Student: The target is a bacterial family 51 glycosyl transferase: MAAQPFLKCVIYALALPHIIISRVAELLKLESLEAERHRCLEIIDNHQFSIPIVFLDALITAEDHRNPLHPGIDPIGMIRAVIVFLHKGQIQGASTIEQQFVRVATGKVERTLLRKFREQLLALSLSRRRSKAAIASAYLSVAFFGSKCIGINGINRTFGSDLAKVKPEQALAFVSQLKYPRPLAPSPAWQAKISRRVRALTYPKLRAANKRLKATPNRFSNSIADLSVGATRFGRP

The starting binder is a nanobody: EVQLVESGGGLVQTGDSLRLSCAASGSTSDIRTMAWFRQAPGKQRELVARVDDDGSTTYADFAKVRFTISRDTAKQTVYLQMSSLRPEDTAVYYCAVDRGLLHYWGQGTQVTVSS

Folding the sequences together gives this model.
């Protein structure tokens, strides 16, 4: 939970050119950008309080773990995505919750560099005007989670009226459907993908915590050996 | 942690006015938005009005003429002045607060408008 004020400052400094361009675009009152921003704000204001915090925390964990630190775009994630692509040829997503919301709220899914840049400018503009929780709540209220599973209606269909009792792991499984959309007929293969993603999102946190508590430098290889020997207890998918 | 205490609800007649209050206590220095929602029996909860820390407001269409939201930033208290009340305004009115990363709801106050 403790955000590092220094890291936040670094992220904002790296984002500063985009922040400046976003503010200039607002001052110029570009009509299409203004119209999209107003549509986004209307959705945010109607859904600001719709989604319980347990889902917002799960969304941050699954999609945008630096969300509390960035101004609507994540320069560290973008730099990492470029480095991974250049060295390994793997494409990684770098979109923030705010960018994902803009894409859904505007209905614009073109994959041009201009559209992605416009998405970033809108994300920055919305972040100056609305809180992180408000935008995250709005996103989950309208996002596609799969067949018969859209937005707040999808959440209510899955969990019923008692959202207060939703556990963090249940919320994490639900938001994992952003990556693995629910099919019309859920299958064991699909359920296995969801379960594996939940474990991956949970497991690194547990390993990081345990690593700090254990003294030996060779703990990782010993832990892997122990898990391999007891694979039926732990390593079975 | 923020605690919200709503007051001012009750039974009134068509045409009456009523003022709702919601006081926020606890960790209130970073409150961004204070808002009123309402939920009539059998209907979904809907926004009535919201006010930001810079004073800007947003109203639902049904509220634009008859209702006024205001905020006392020093007391972190939000008010909803409701005028010319109608039976269709009968609902539980909820206060809501946004602290940036977290949001909070009050327990609600009943407003009943008789014919």

What is the site like?

Tutor: It spans target helices and loops, mixing nonpolar Phe49, Ile53, Leu56, Ile60 and Pro68 with polar Asp45 and Gln48 and a basic stretch from Arg128 to Lys132. Numbering is sequential along each chain, with no antibody scheme. All structures and outcomes here are computed, not measured in a lab.

Student: Is the R50G variant a poorer binder than the starting sequence?

Tutor: Yes, it is predicted to be poorer. The swap removes a long, charged side chain from CDR2, but neither version is placed reliably on the target, so contacts cannot explain why.

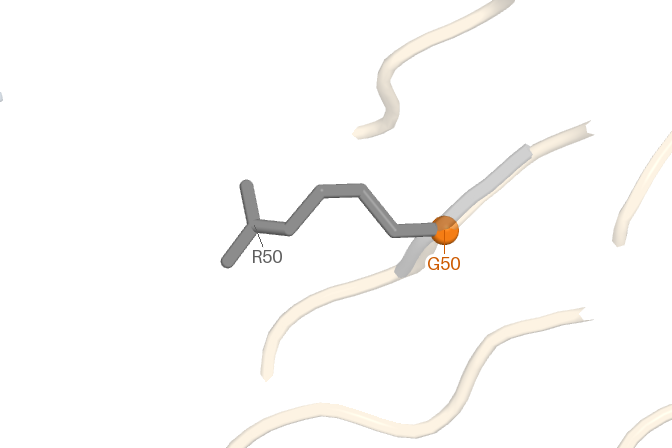
R50G, with the old binder laid onto the new pose, the old side chain gray and the new orange; target residues, blue in close-ups, are too distant to appear. Here and below, any dashes link polar atoms that lie close in one sampled model; some don't hold up in repeat predictions, and the text doesn't count them.

Student: How's binding affected by A96I/G100S?

Tutor: Negatively, in the prediction. Both swaps enlarge small CDR3 residues, but there is still no dependable pose, and their effects cannot be separated.

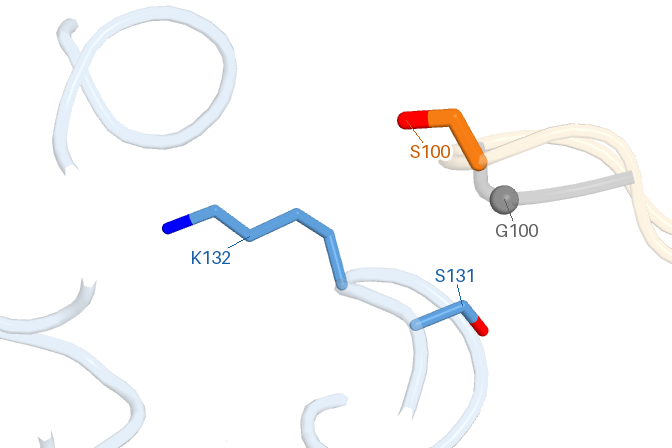
G100S beside target Ser131 and Lys132.

Student: Could you say whether R32F/V97Y is favourable?

Tutor: It is computed to be unfavourable. Adding aromatic rings to CDR1 and CDR3 leaves the placement uncertain, with no contacts to interpret. The start remains the parent sequence.

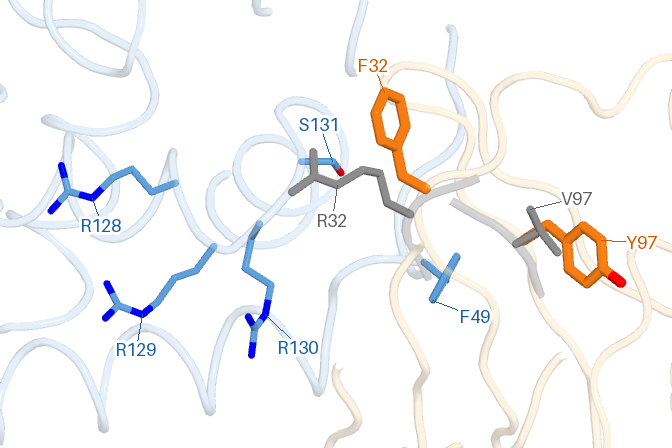
R32F/V97Y with target Phe49 and Arg128 through Ser131.

Student: Does L101W make a poorer binder than the parent sequence?

Tutor: No, a far better one is predicted. With Leu101 in CDR3 the binder has no settled position, whereas Trp101 rests against target Ile53, Leu56, Ile60, Lys132 and Ala133. Its broad ring probably anchors the loop on this largely nonpolar patch. This variant becomes the parent sequence.

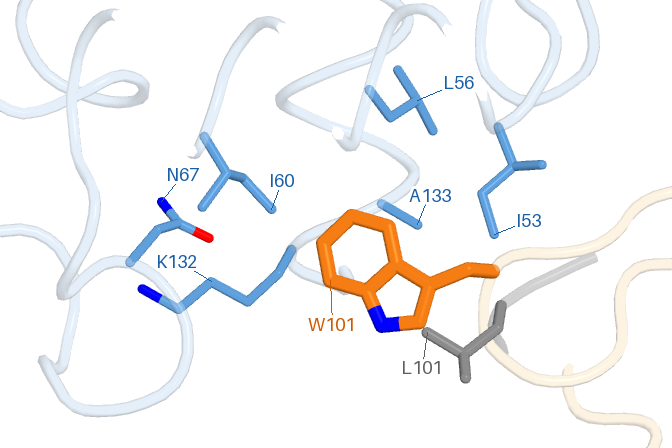
L101W among target Ile53, Leu56, Ile60 and Lys132, with the old binder laid onto the new pose.

Student: What does D52T/W101T/L102S do to binding?

Tutor: It improves predicted binding, and all three swaps carry forward. The pose shifts, and Thr101 meets target Ile60, Pro68 and Lys132. Leu102 lay against target Ile53, while Ser102 only grazes it and Ala133. Position 52 in CDR2 makes no consistent contact either way.

Elsewhere, the binder gains hydrogen bonds from Arg32 to the target's Arg128 backbone, from Asp98 to target Ser131, and between the backbones of Gly100 and target Lys132. Binder Leu47 leaves target Asp45 and Asn46, and binder Arg50 stops packing against target Arg130. The new bonds may outweigh these losses, though no single swap can take credit.

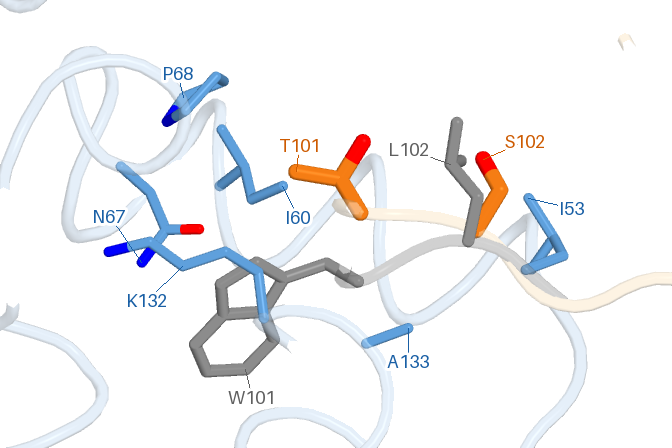
W101T/L102S near target Ile53, Ile60, Pro68 and Lys132, with the old binder laid onto the new pose.

Student: Is T101Y a favourable change?

Tutor: No, it is modelled as unfavourable. Tyr101 keeps target Pro68 and Lys132 and adds a hydrogen bond to the Pro68 backbone, but loses Ile60. Binder His103 also comes away from target Ile53. The extra bond apparently cannot repay the lost nonpolar packing.

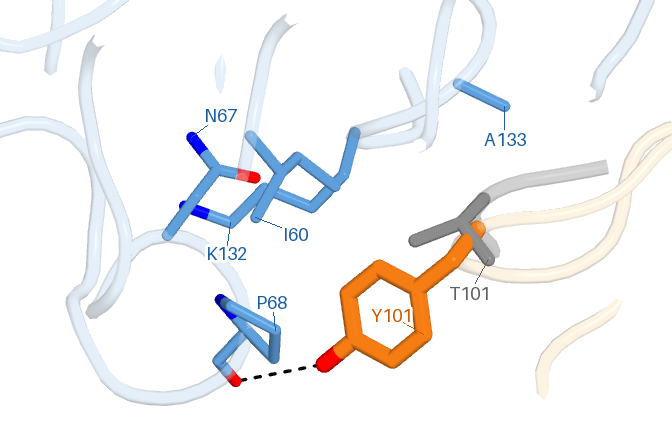
T101Y with target Ile60, Pro68 and Lys132.

Student: Is T52D/G100T/H103N a poorer binder than the parent sequence?

Tutor: Yes, far poorer by prediction. In the parent sequence, Gly100 forms backbone hydrogen bonds with target Lys132 and Ala133, while His103 lies against target Phe49 and Ile53 and bonds to the Ile51 backbone. The variant has no trustworthy pose. Disturbing either CDR3 position could be responsible, as could the swap at 52.

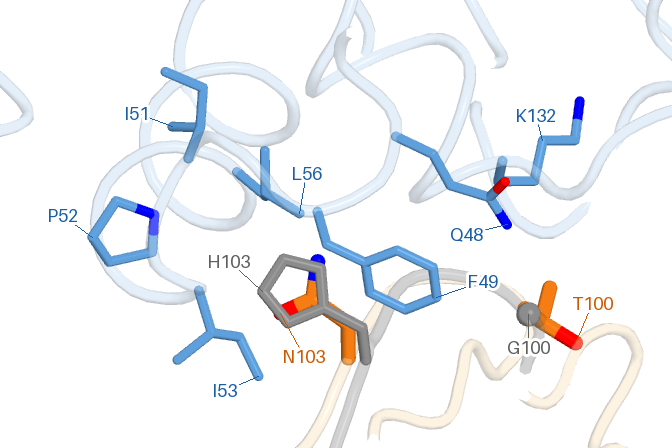
H103N and G100T with target Phe49, Ile51, Ile53 and Lys132.

Student: How's binding affected by R50I?

Tutor: Very negatively, the prediction says. Arg50 forms a salt bridge with target Asp45 and a hydrogen bond to Gln48, although it sits near the like charge of Arg130. Ile50 instead presses against target Gln48 and Phe49, and binder Asp98 loses its bond to Gln48. The lost bonds may contribute, but the trouble could also be fitting a branched, greasy side chain beside that polar residue.

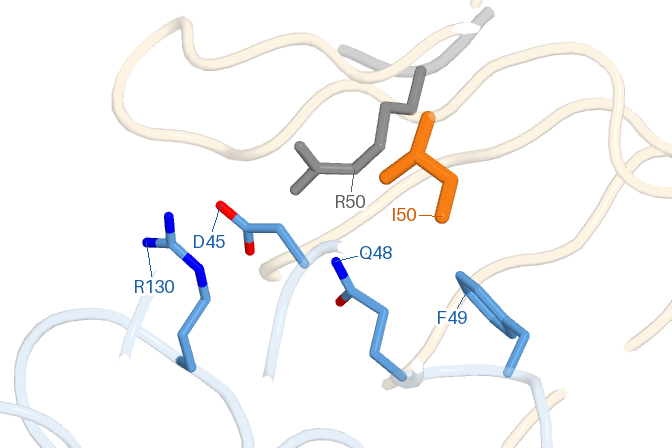
R50I among target Asp45, Gln48, Phe49 and Arg130.

Student: Would R32N/R50E/H103W be favourable?

Tutor: No, it is expected to be strongly unfavourable, and no reliable pose remains. Arg32 had bonded to the backbones of target Arg128 and Arg129 and lain along Arg129 through Ser131, a reach asparagine probably lacks. Glu50 could repel target Asp45, and Trp103 could crowd the histidine's niche. Any of these might matter.

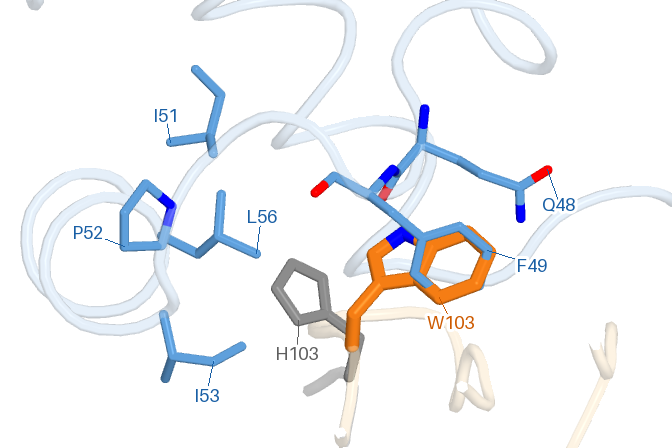
H103W near target Phe49, Ile51 and Ile53, with the variant laid onto the earlier design's pose.

Student: Is the T101Q variant poorer than the parent sequence?

Tutor: Yes, its computed binding is poorer. Gln101 touches target Pro68 and Lys132 but misses Ile60, and a new bond from the binder's Gly100 backbone to target Ser131 does not compensate. Tyrosine also misses Ile60, whereas tryptophan and threonine reach it, suggesting that this contact matters.

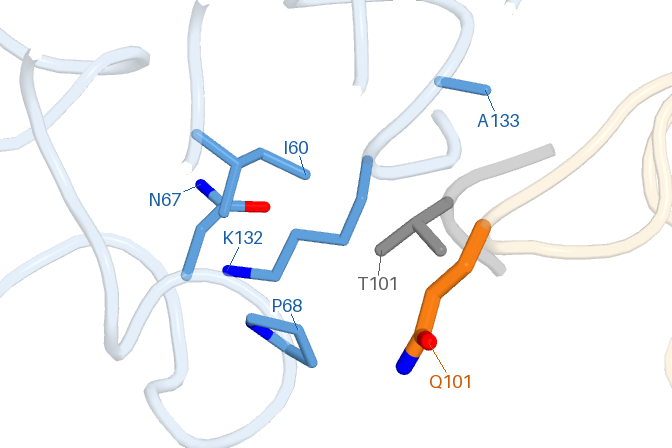
T101Q with target Ile60, Pro68 and Lys132.

Student: How does H103L affect binding?

Tutor: It sharply weakens predicted binding, and the pose becomes uncertain. Leucine is nonpolar enough for target Phe49 and Ile53, but has neither histidine's flat ring nor a side-chain group to bond with the Ile51 backbone. This lone swap suggests that greasiness is not enough at 103.

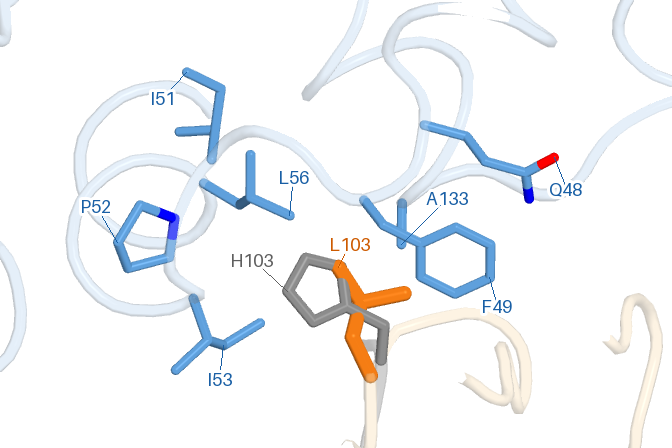
H103L with target Phe49, Ile51 and Ile53.

Student: Could you say whether R50A/G100D is favourable?

Tutor: Yes, it is predicted to be favourable, and it becomes the parent sequence. Ala50 merely brushes target Gln48, giving up arginine's bonds to Asp45 and Gln48 but also its positive charge near Arg130. Asp100 keeps glycine's backbone bonds to target Lys132 and Ala133. Binder Thr52 now meets target Arg130, and binder Asp98 settles against Ser131 while losing its bond to Gln48.

So the salt bridge is dispensable here. Alanine may relieve repulsion without isoleucine's bulk, and aspartate may suit the basic stretch, but neither swap is tested alone. Smallness is no guarantee, given how Gly50 fares in the starting sequence.

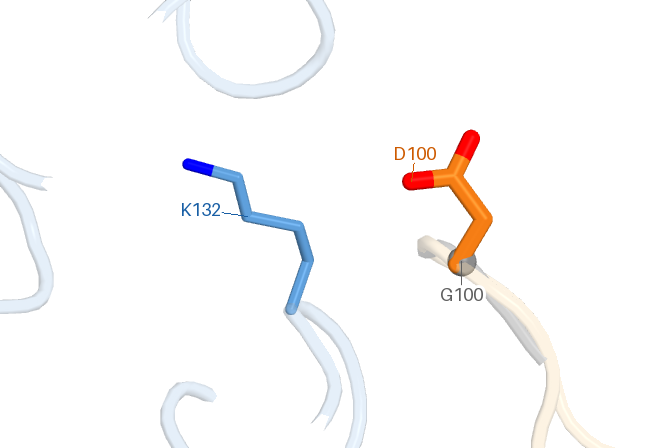
G100D beside target Lys132.

Student: Does R32Y/S56G give a poorer binder than that parent sequence?

Tutor: Yes, a much poorer one in the model, with no dependable placement. Ser56 in CDR2 only skims target Asp45 and Arg130, whereas Arg32 holds the target's Arg128 to Ser131 segment through packing and hydrogen bonds. Losing arginine seems the likelier cause, though glycine could also loosen CDR2.

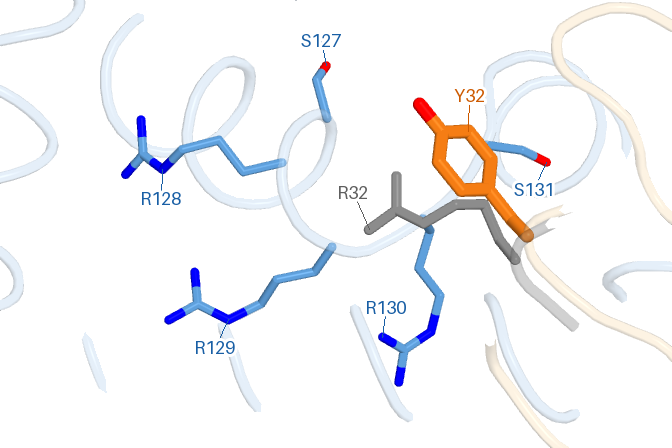
R32Y with target Ser127 through Ser131.

Student: How's binding affected by D98G?

Tutor: Very negatively, as computed. Asp98 in CDR3 sits against target Phe49 and Ser131 and hydrogen-bonds to the serine, while Gly98 scarcely reaches Phe49. Binder Arg32 loses its packing with target Arg129, as does Thr101 with Ile60. New contacts from binder Asp100 to target Lys132 and from His103 to the Gln48 backbone do not make up for this. Asp98 probably helps position its neighbours as well as gripping the target.

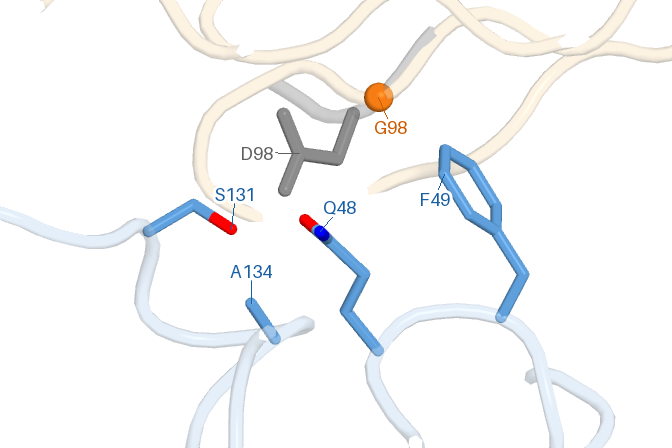
D98G with target Gln48, Phe49, Ser131 and Ala134.

Student: Which design is best overall?

Tutor: The one carrying R50A/D52T/G100D/L101T/L102S, which has a confidently modelled interface and is predicted to bind far better than the start: EVQLVESGGGLVQTGDSLRLSCAASGSTSDIRTMAWFRQAPGKQRELVAAVTDDGSTTYADFAKVRFTISRDTAKQTVYLQMSSLRPEDTAVYYCAVDRDTSHYWGQGTQVTVSS

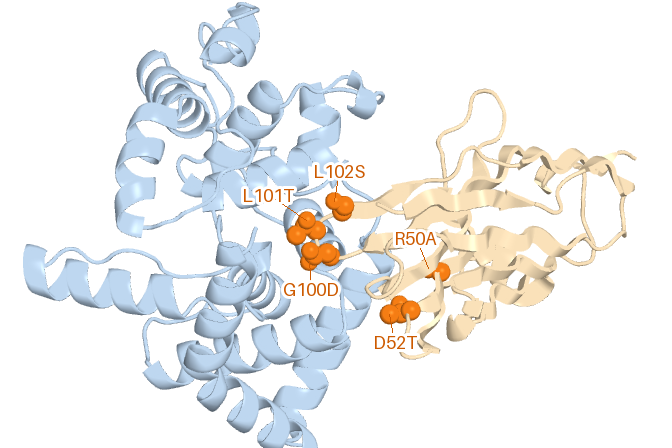
The final complex, with the target pale blue, the binder pale orange and side chains that differ from the start as orange spheres.

Student: What does this target want from a binder?

Tutor: The predictions favour nonpolar packing beside a set of hydrogen bonds. Target Phe49 is surrounded by binder Thr33, Ala35, Phe37, Ala96, Asp98, His103 and Trp105. Histidine is preferred at 103, where it also meets target Ile53, and 101 seems to need a side chain that reaches target Ile60, as compact threonine does in this pose.

Along the target's basic stretch, they favour a long hydrogen-bond donor, arginine, at binder position 32, aspartate at 98 for target Ser131, and a backbone at 100 that pairs with target Lys132 and Ala133. Target Arg130 takes packing from binder Thr52 and a salt bridge from Asp54, a position no swap tests. Alanine suits binder position 50, at least alongside Asp100.

The single swaps argue against isoleucine at 50, glycine at 50 or 98, tyrosine or glutamine at 101, and leucine at 103. Replacing binder Arg32 also looks costly, though that evidence comes only from combined swaps.